Scientist: The target is a carrier domain-containing protein from Micromonosporaceae.

Target sequence: MTAATLEADLAALVAQASEGGITAADALAEQESLGLLGLTSLGFLRLIHAVERGYGVALDLDDDVSFMDTVASLAAHLREQGI

Starting antibody Fv: VH: QVQLVQSGAEVKKPGASVKVSCKASGYTSDDYVTEWVRQAPRQGLEWMGEILELNDNTRLNQKFKDRVTMTRDTSTSTVYMELSSLRSEDTAVYYCARLNLDTTDYYWGQGTLVTVSS VL: DIVMTQTPLSLSVTPGQPASISCRSSQSLGGGWGAADLYWYLHKPGQPPQLLIYEVSKRASGVPDRFSGSGSGTDFTLKISRVEAEDVGVYYCMQVSLTSSTFGGGTKVEIK

All structures and outcomes here are predictions, with no measured affinities behind them.

What comes of E to W at position L:55 with L to A at L:98?

Colleague: Each chain is numbered sequentially, with H: for heavy, L: for light and no prefix for the target. L:E55 hydrogen-bonds to T40 and touches L42, near the like-charged E19; L:L98 rests against S41, F44 and L45. The calculation strongly disfavors this mutant. No reliable complex emerges, so neither substitution can be singled out.

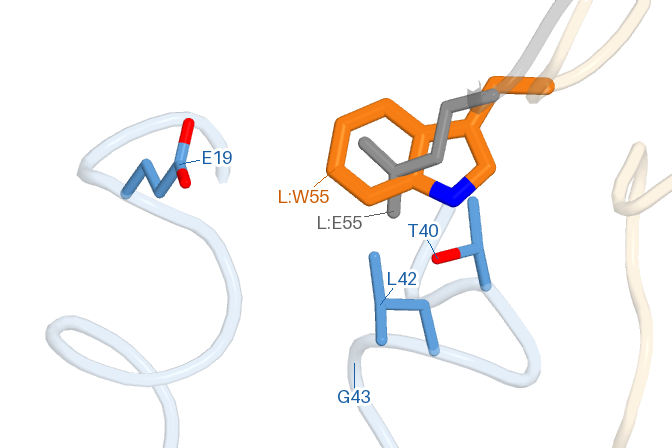
E to W at L:55 near E19, T40 and L42, with the old side chain gray, the new orange and target residues blue. Throughout, dashed lines are the polar contacts of just the one model drawn; a bond that most other predictions lack is treated as absent in the text.

Scientist: And L to D at H:54 with L to K at L:98?

Colleague: H:L54 lies against H49, E52 and R53, and L:L98 against S41, F44 and L45. The pair is predicted to be tolerated, without gain, so the starting design stays. H:D54 hydrogen-bonds to H49 but sits near acidic E52, while L:K98 forms a salt bridge with D69. Gains and losses may cancel.

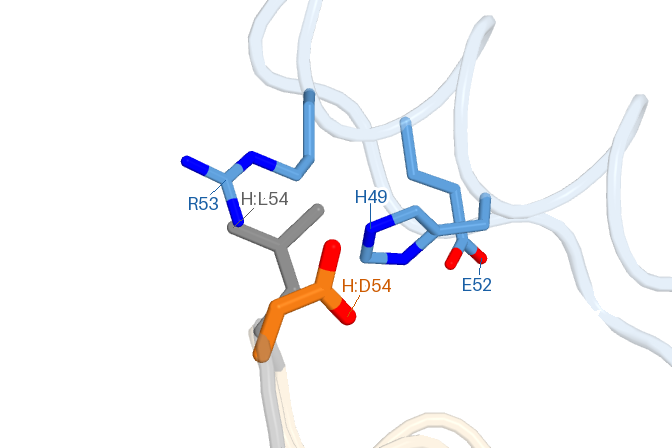
L to D at H:54, beside H49, E52 and R53.

Scientist: What about L to P at H:52 with L to I at H:99?

Colleague: H:L52 contacts L45, and H:L99 grazes L42. The calculation is about indifferent, and neither substitution is kept. Proline touches H49 instead and isoleucine finds no lasting partner, suggesting some latitude here.

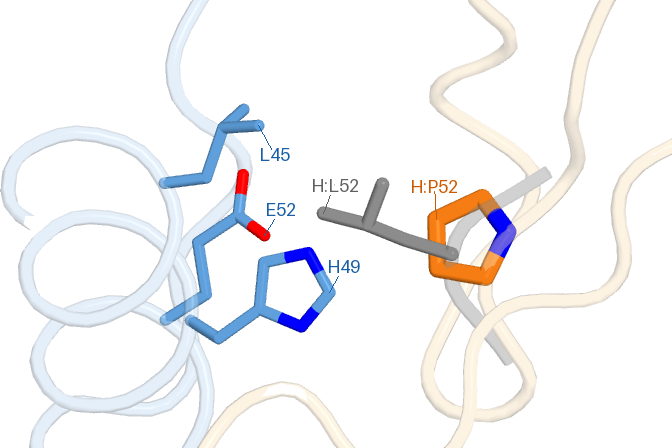
L to P at H:52, with L45, H49 and E52.

Scientist: D to T at H:30 with E to Y at L:55?

Colleague: H:D30 has a salt bridge to R53 and a backbone hydrogen bond to H49; L:E55 meets T40 and L42. This mutant is far inferior by the score. Again an aromatic at L:55 accompanies an unreliable complex, hinting at crowding, though losing the charge at H:30 may contribute.

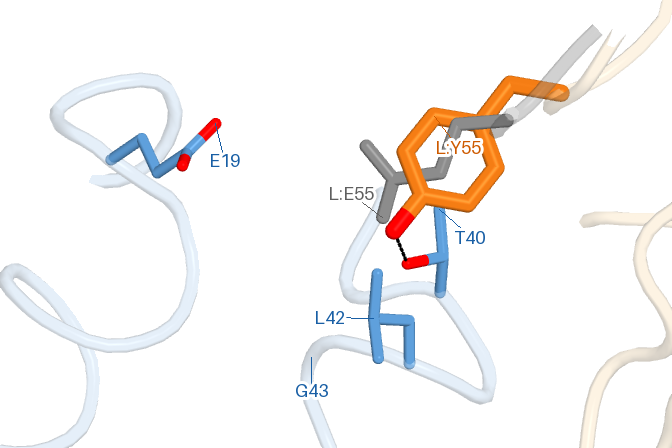
E to Y at L:55, near E19, T40 and L42.

Scientist: How about D to N at H:102 with W to R at L:33?

Colleague: H:D102 brushes R46 and R53, while L:W33 leans on F44, V65 and M68. The calculation favors this mutant, making it the best design so far. H:N102 only brushes R46, L:R33 has no stable contact, and H:R59 gains L61. These contacts do not explain the improvement.

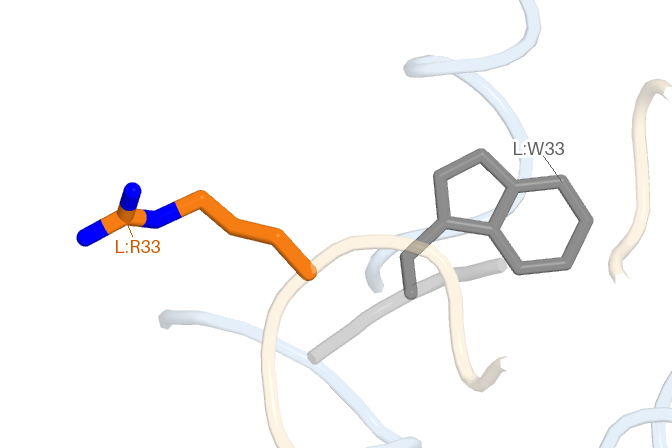
W to R at L:33, with the old binder overlaid on the new pose and no target residue close enough to draw.

Scientist: From there, D to W at H:30 with G to P at L:32?

Colleague: H:D30 pairs with R53, and the L:G32 backbone hydrogen-bonds to S33. The combination is predicted to be damaging. Proline keeps that bond, but tryptophan merely touches R53, and L:A35 loses its backbone bond to S41. Either loss could matter.

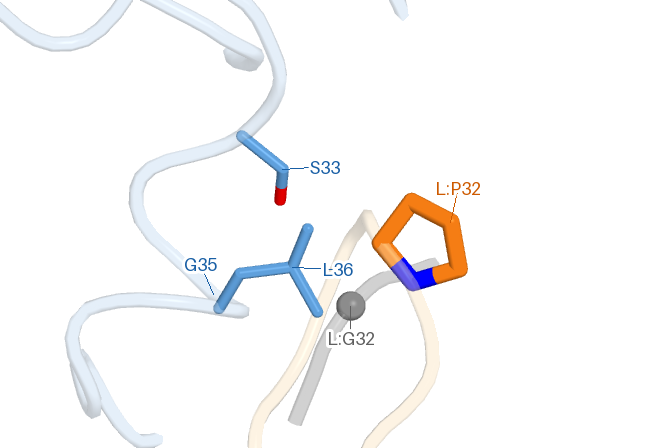
G to P at L:32, beside S33, G35 and L36.

Scientist: And D to E at H:30 with G to L at L:32?

Colleague: Starting from those same R53 and S33 contacts, the mutant is inferior by the score. Both survive, and leucine adds packing against E32 and L36. However, L:A35 again loses its S41 bond and L:L98 leaves F44, which may outweigh the additions.

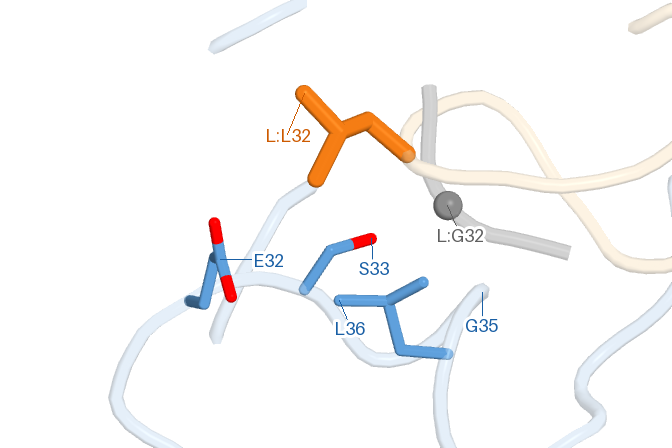
G to L at L:32, with E32, S33 and L36.

Scientist: What of E to I at L:55 with L to W at L:98?

Colleague: L:E55 hydrogen-bonds to T40, and L:L98 currently touches F44 and V65. The calculation disfavors the pair. Tryptophan reaches L45, I48 and V65 but misses F44. Isoleucine still touches T40 and L42, yet its side chain cannot hydrogen-bond, a plausible cost.

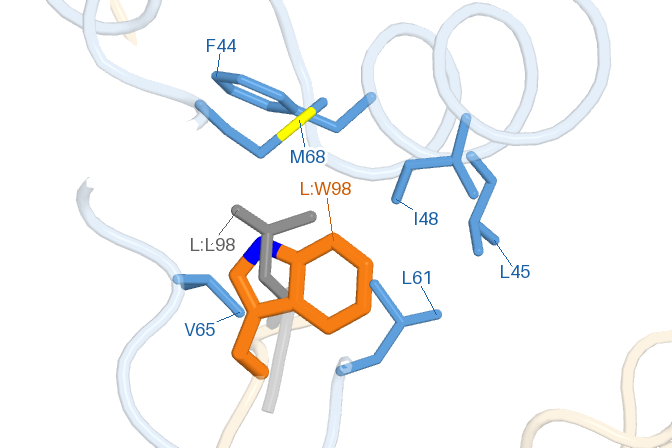
L to W at L:98, among F44, L45, I48 and V65.

Scientist: G to P at L:32 with G to I at L:34?

Colleague: L:G32 bonds to S33, while L:G34 has no regular partner. This is predicted to be advantageous and becomes the best design so far. Proline preserves the backbone bond, and isoleucine settles against T40, S41 and F44. Added packing and a stiffer CDR-L1 loop may together outweigh the hydrogen bonds lost by H:D30 and H:N57.

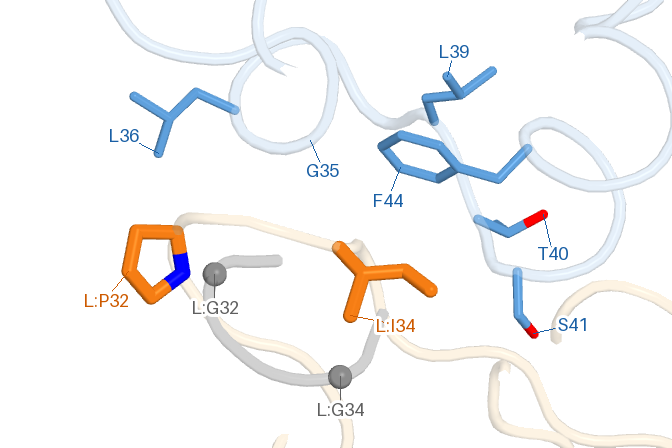
G to I at L:34 and G to P at L:32 near T40, S41 and F44, with the old binder overlaid on the new pose.

Scientist: What about P to G at L:32 with R to W at L:33?

Colleague: L:P32 bonds to S33, and L:R33 now touches S66 and forms a salt bridge with D69. By the score, the mutant is far inferior. Tryptophan takes over the S33 bond while glycine only skims the target. The missing salt bridge and a looser loop are likely costs.

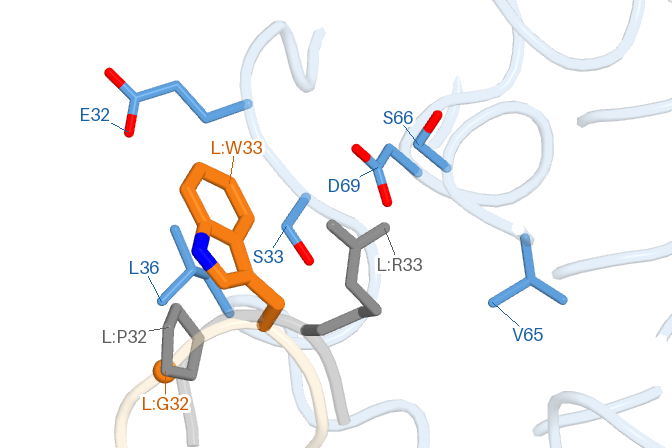
R to W at L:33 and P to G at L:32, with S33, S66 and D69.

Scientist: And D to K at H:30 with L to Y at L:98?

Colleague: H:D30 pairs with R53, and L:L98 touches F44. The calculation heavily disfavors this mutant. The antibody docks differently, with lysine by L61 and D63, and tyrosine by E19 and T40. Repulsion between lysine and R53 may help unseat the earlier arrangement.

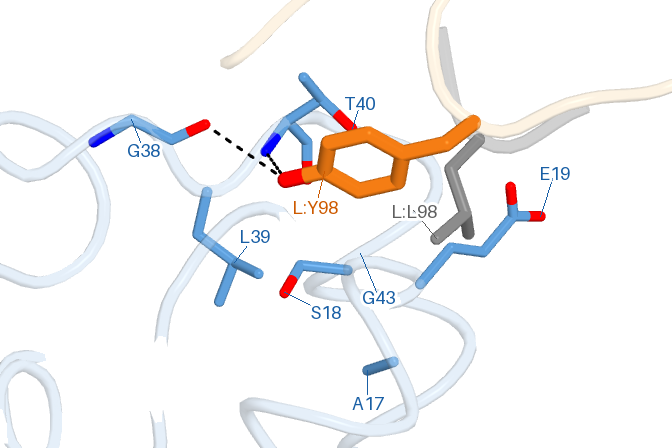
L to Y at L:98 near S18, E19 and T40, with the old binder overlaid on the new pose.

Scientist: A to F at L:60 with V to H at L:96?

Colleague: L:A60 makes no lasting contact, and L:V96 bonds to S41 through its backbone. Superior by the score, this becomes the best design so far. Histidine keeps that bond, adds a side-chain bond to S41 and nestles against L42. Phenylalanine stays unengaged, so histidine offers the visible explanation, though its effect is not isolated.

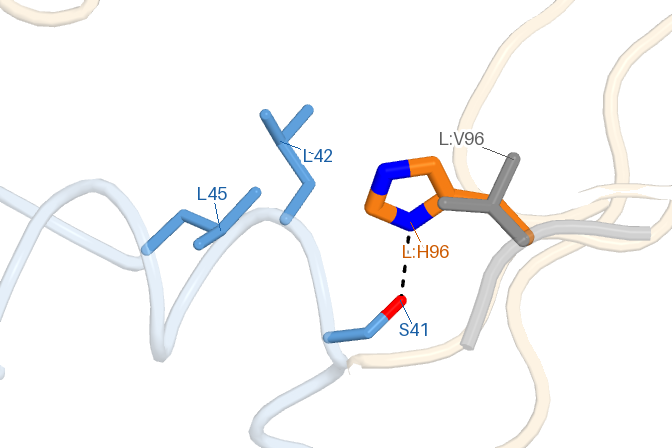
V to H at L:96, beside S41, L42 and L45.

Scientist: How about I to G at L:34 with D to S at L:37?

Colleague: L:I34 covers T40, S41 and F44; L:D37 touches T40 and hydrogen-bonds to S41 and the L42 backbone. The pair is predicted to be severely damaging. Glycine loses the packing, and serine bonds only to S41, probably loosening the hold on the start of this target helix.

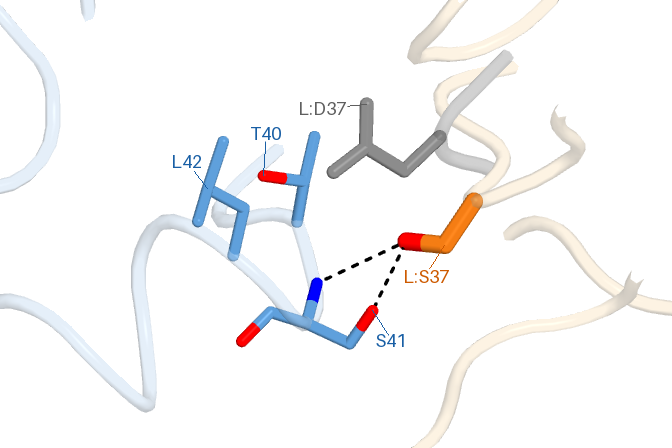
D to S at L:37, with T40, S41 and L42.

Scientist: R to T at L:33 with D to L at L:37?

Colleague: L:R33 pairs with D69, and L:D37 bonds to S41 and L42. This is strongly disfavored by the calculation. Threonine finds no stable partner, and leucine only touches T40. Aspartate suits the exposed backbone amides at a helix start, so its loss may compound that of the salt bridge.

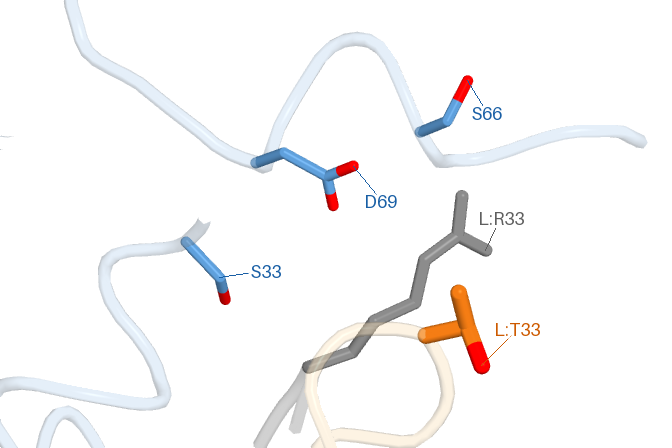
R to T at L:33, near S33, S66 and D69.

Scientist: And L to S at H:101 with T to S at H:104?

Colleague: In CDR-H3, H:L101 lies against R46 and H49, while H:T104 hydrogen-bonds to E19 and R46. The result is far inferior by the score. H:S101 keeps both neighbors but presumably buries less surface, and H:S104 disengages, perhaps because threonine's methyl helped orient the hydroxyl.

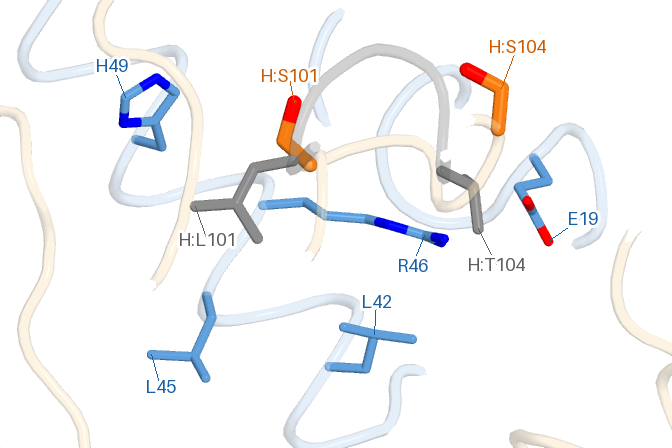
L to S at H:101 and T to S at H:104, with E19, R46 and H49.

Scientist: What of Y to F at L:39 with L to Y at L:98?

Colleague: L:Y39 grazes L42, and L:L98 meets S41, F44 and L45. The mutant is predicted to be damaging. Phenylalanine still grazes L42, but L:Y98 shifts to L61 and V65, and L:H96 loses L42. Reduced packing along the helix may be responsible.

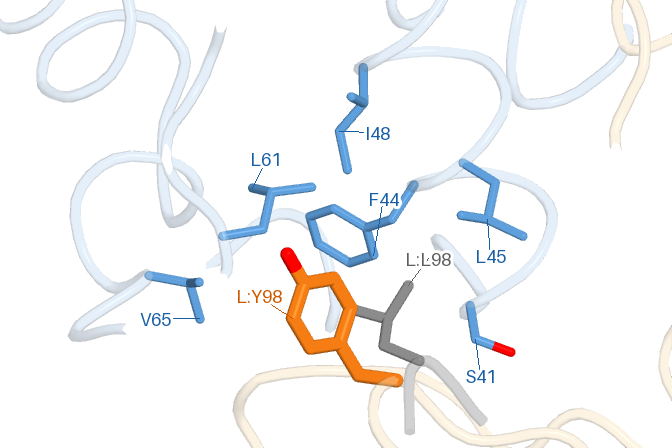
L to Y at L:98, among F44, L45, L61 and V65.

Scientist: Which design is best overall?

Colleague: The one carrying H:N102, L:P32, L:R33, L:I34, L:F60 and L:H96, far superior to the start by the score: VH: QVQLVQSGAEVKKPGASVKVSCKASGYTSDDYVTEWVRQAPRQGLEWMGEILELNDNTRLNQKFKDRVTMTRDTSTSTVYMELSSLRSEDTAVYYCARLNLNTTDYYWGQGTLVTVSS VL: DIVMTQTPLSLSVTPGQPASISCRSSQSLGGPRIAADLYWYLHKPGQPPQLLIYEVSKRFSGVPDRFSGSGSGTDFTLKISRVEAEDVGVYYCMQHSLTSSTFGGGTKVEIK

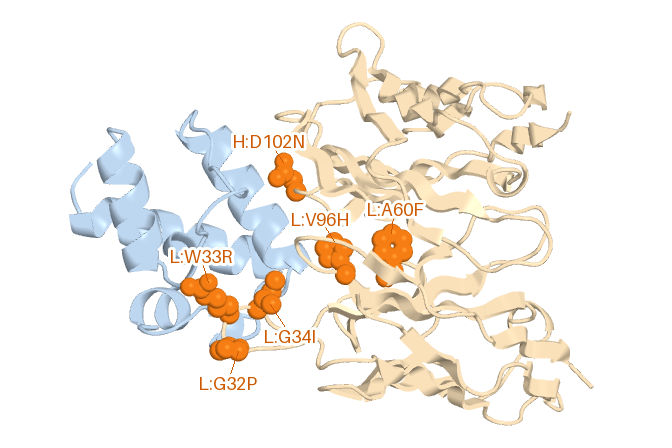
The final complex, with the target pale blue, the binder pale orange and side chains differing from the start as orange spheres.

Scientist: So what does this target want from a binder?

Colleague: Substitutions come in pairs here, so individual preferences are inferences. The predictions favor a close fit around T40 through L45, with hydrogen-bonding side chains at L:D37, L:E55 and L:H96 and aliphatic packing from L:I34 and L:L98, perhaps steadied by L:P32. Farther along the helix, they favor hydrophobic H:L101 and hydroxyl-bearing H:T104 against R46. Complementary charges flank this core: acidic H:D30 and H:D31 for R53, basic L:R33 for D69, and L:K58 for E19.

They argue against aromatic or hydrophobic replacements at L:55, aromatics at L:98, removing the acid at H:30 or L:37, and shrinking L:I34 or the H:L101 and H:T104 pair.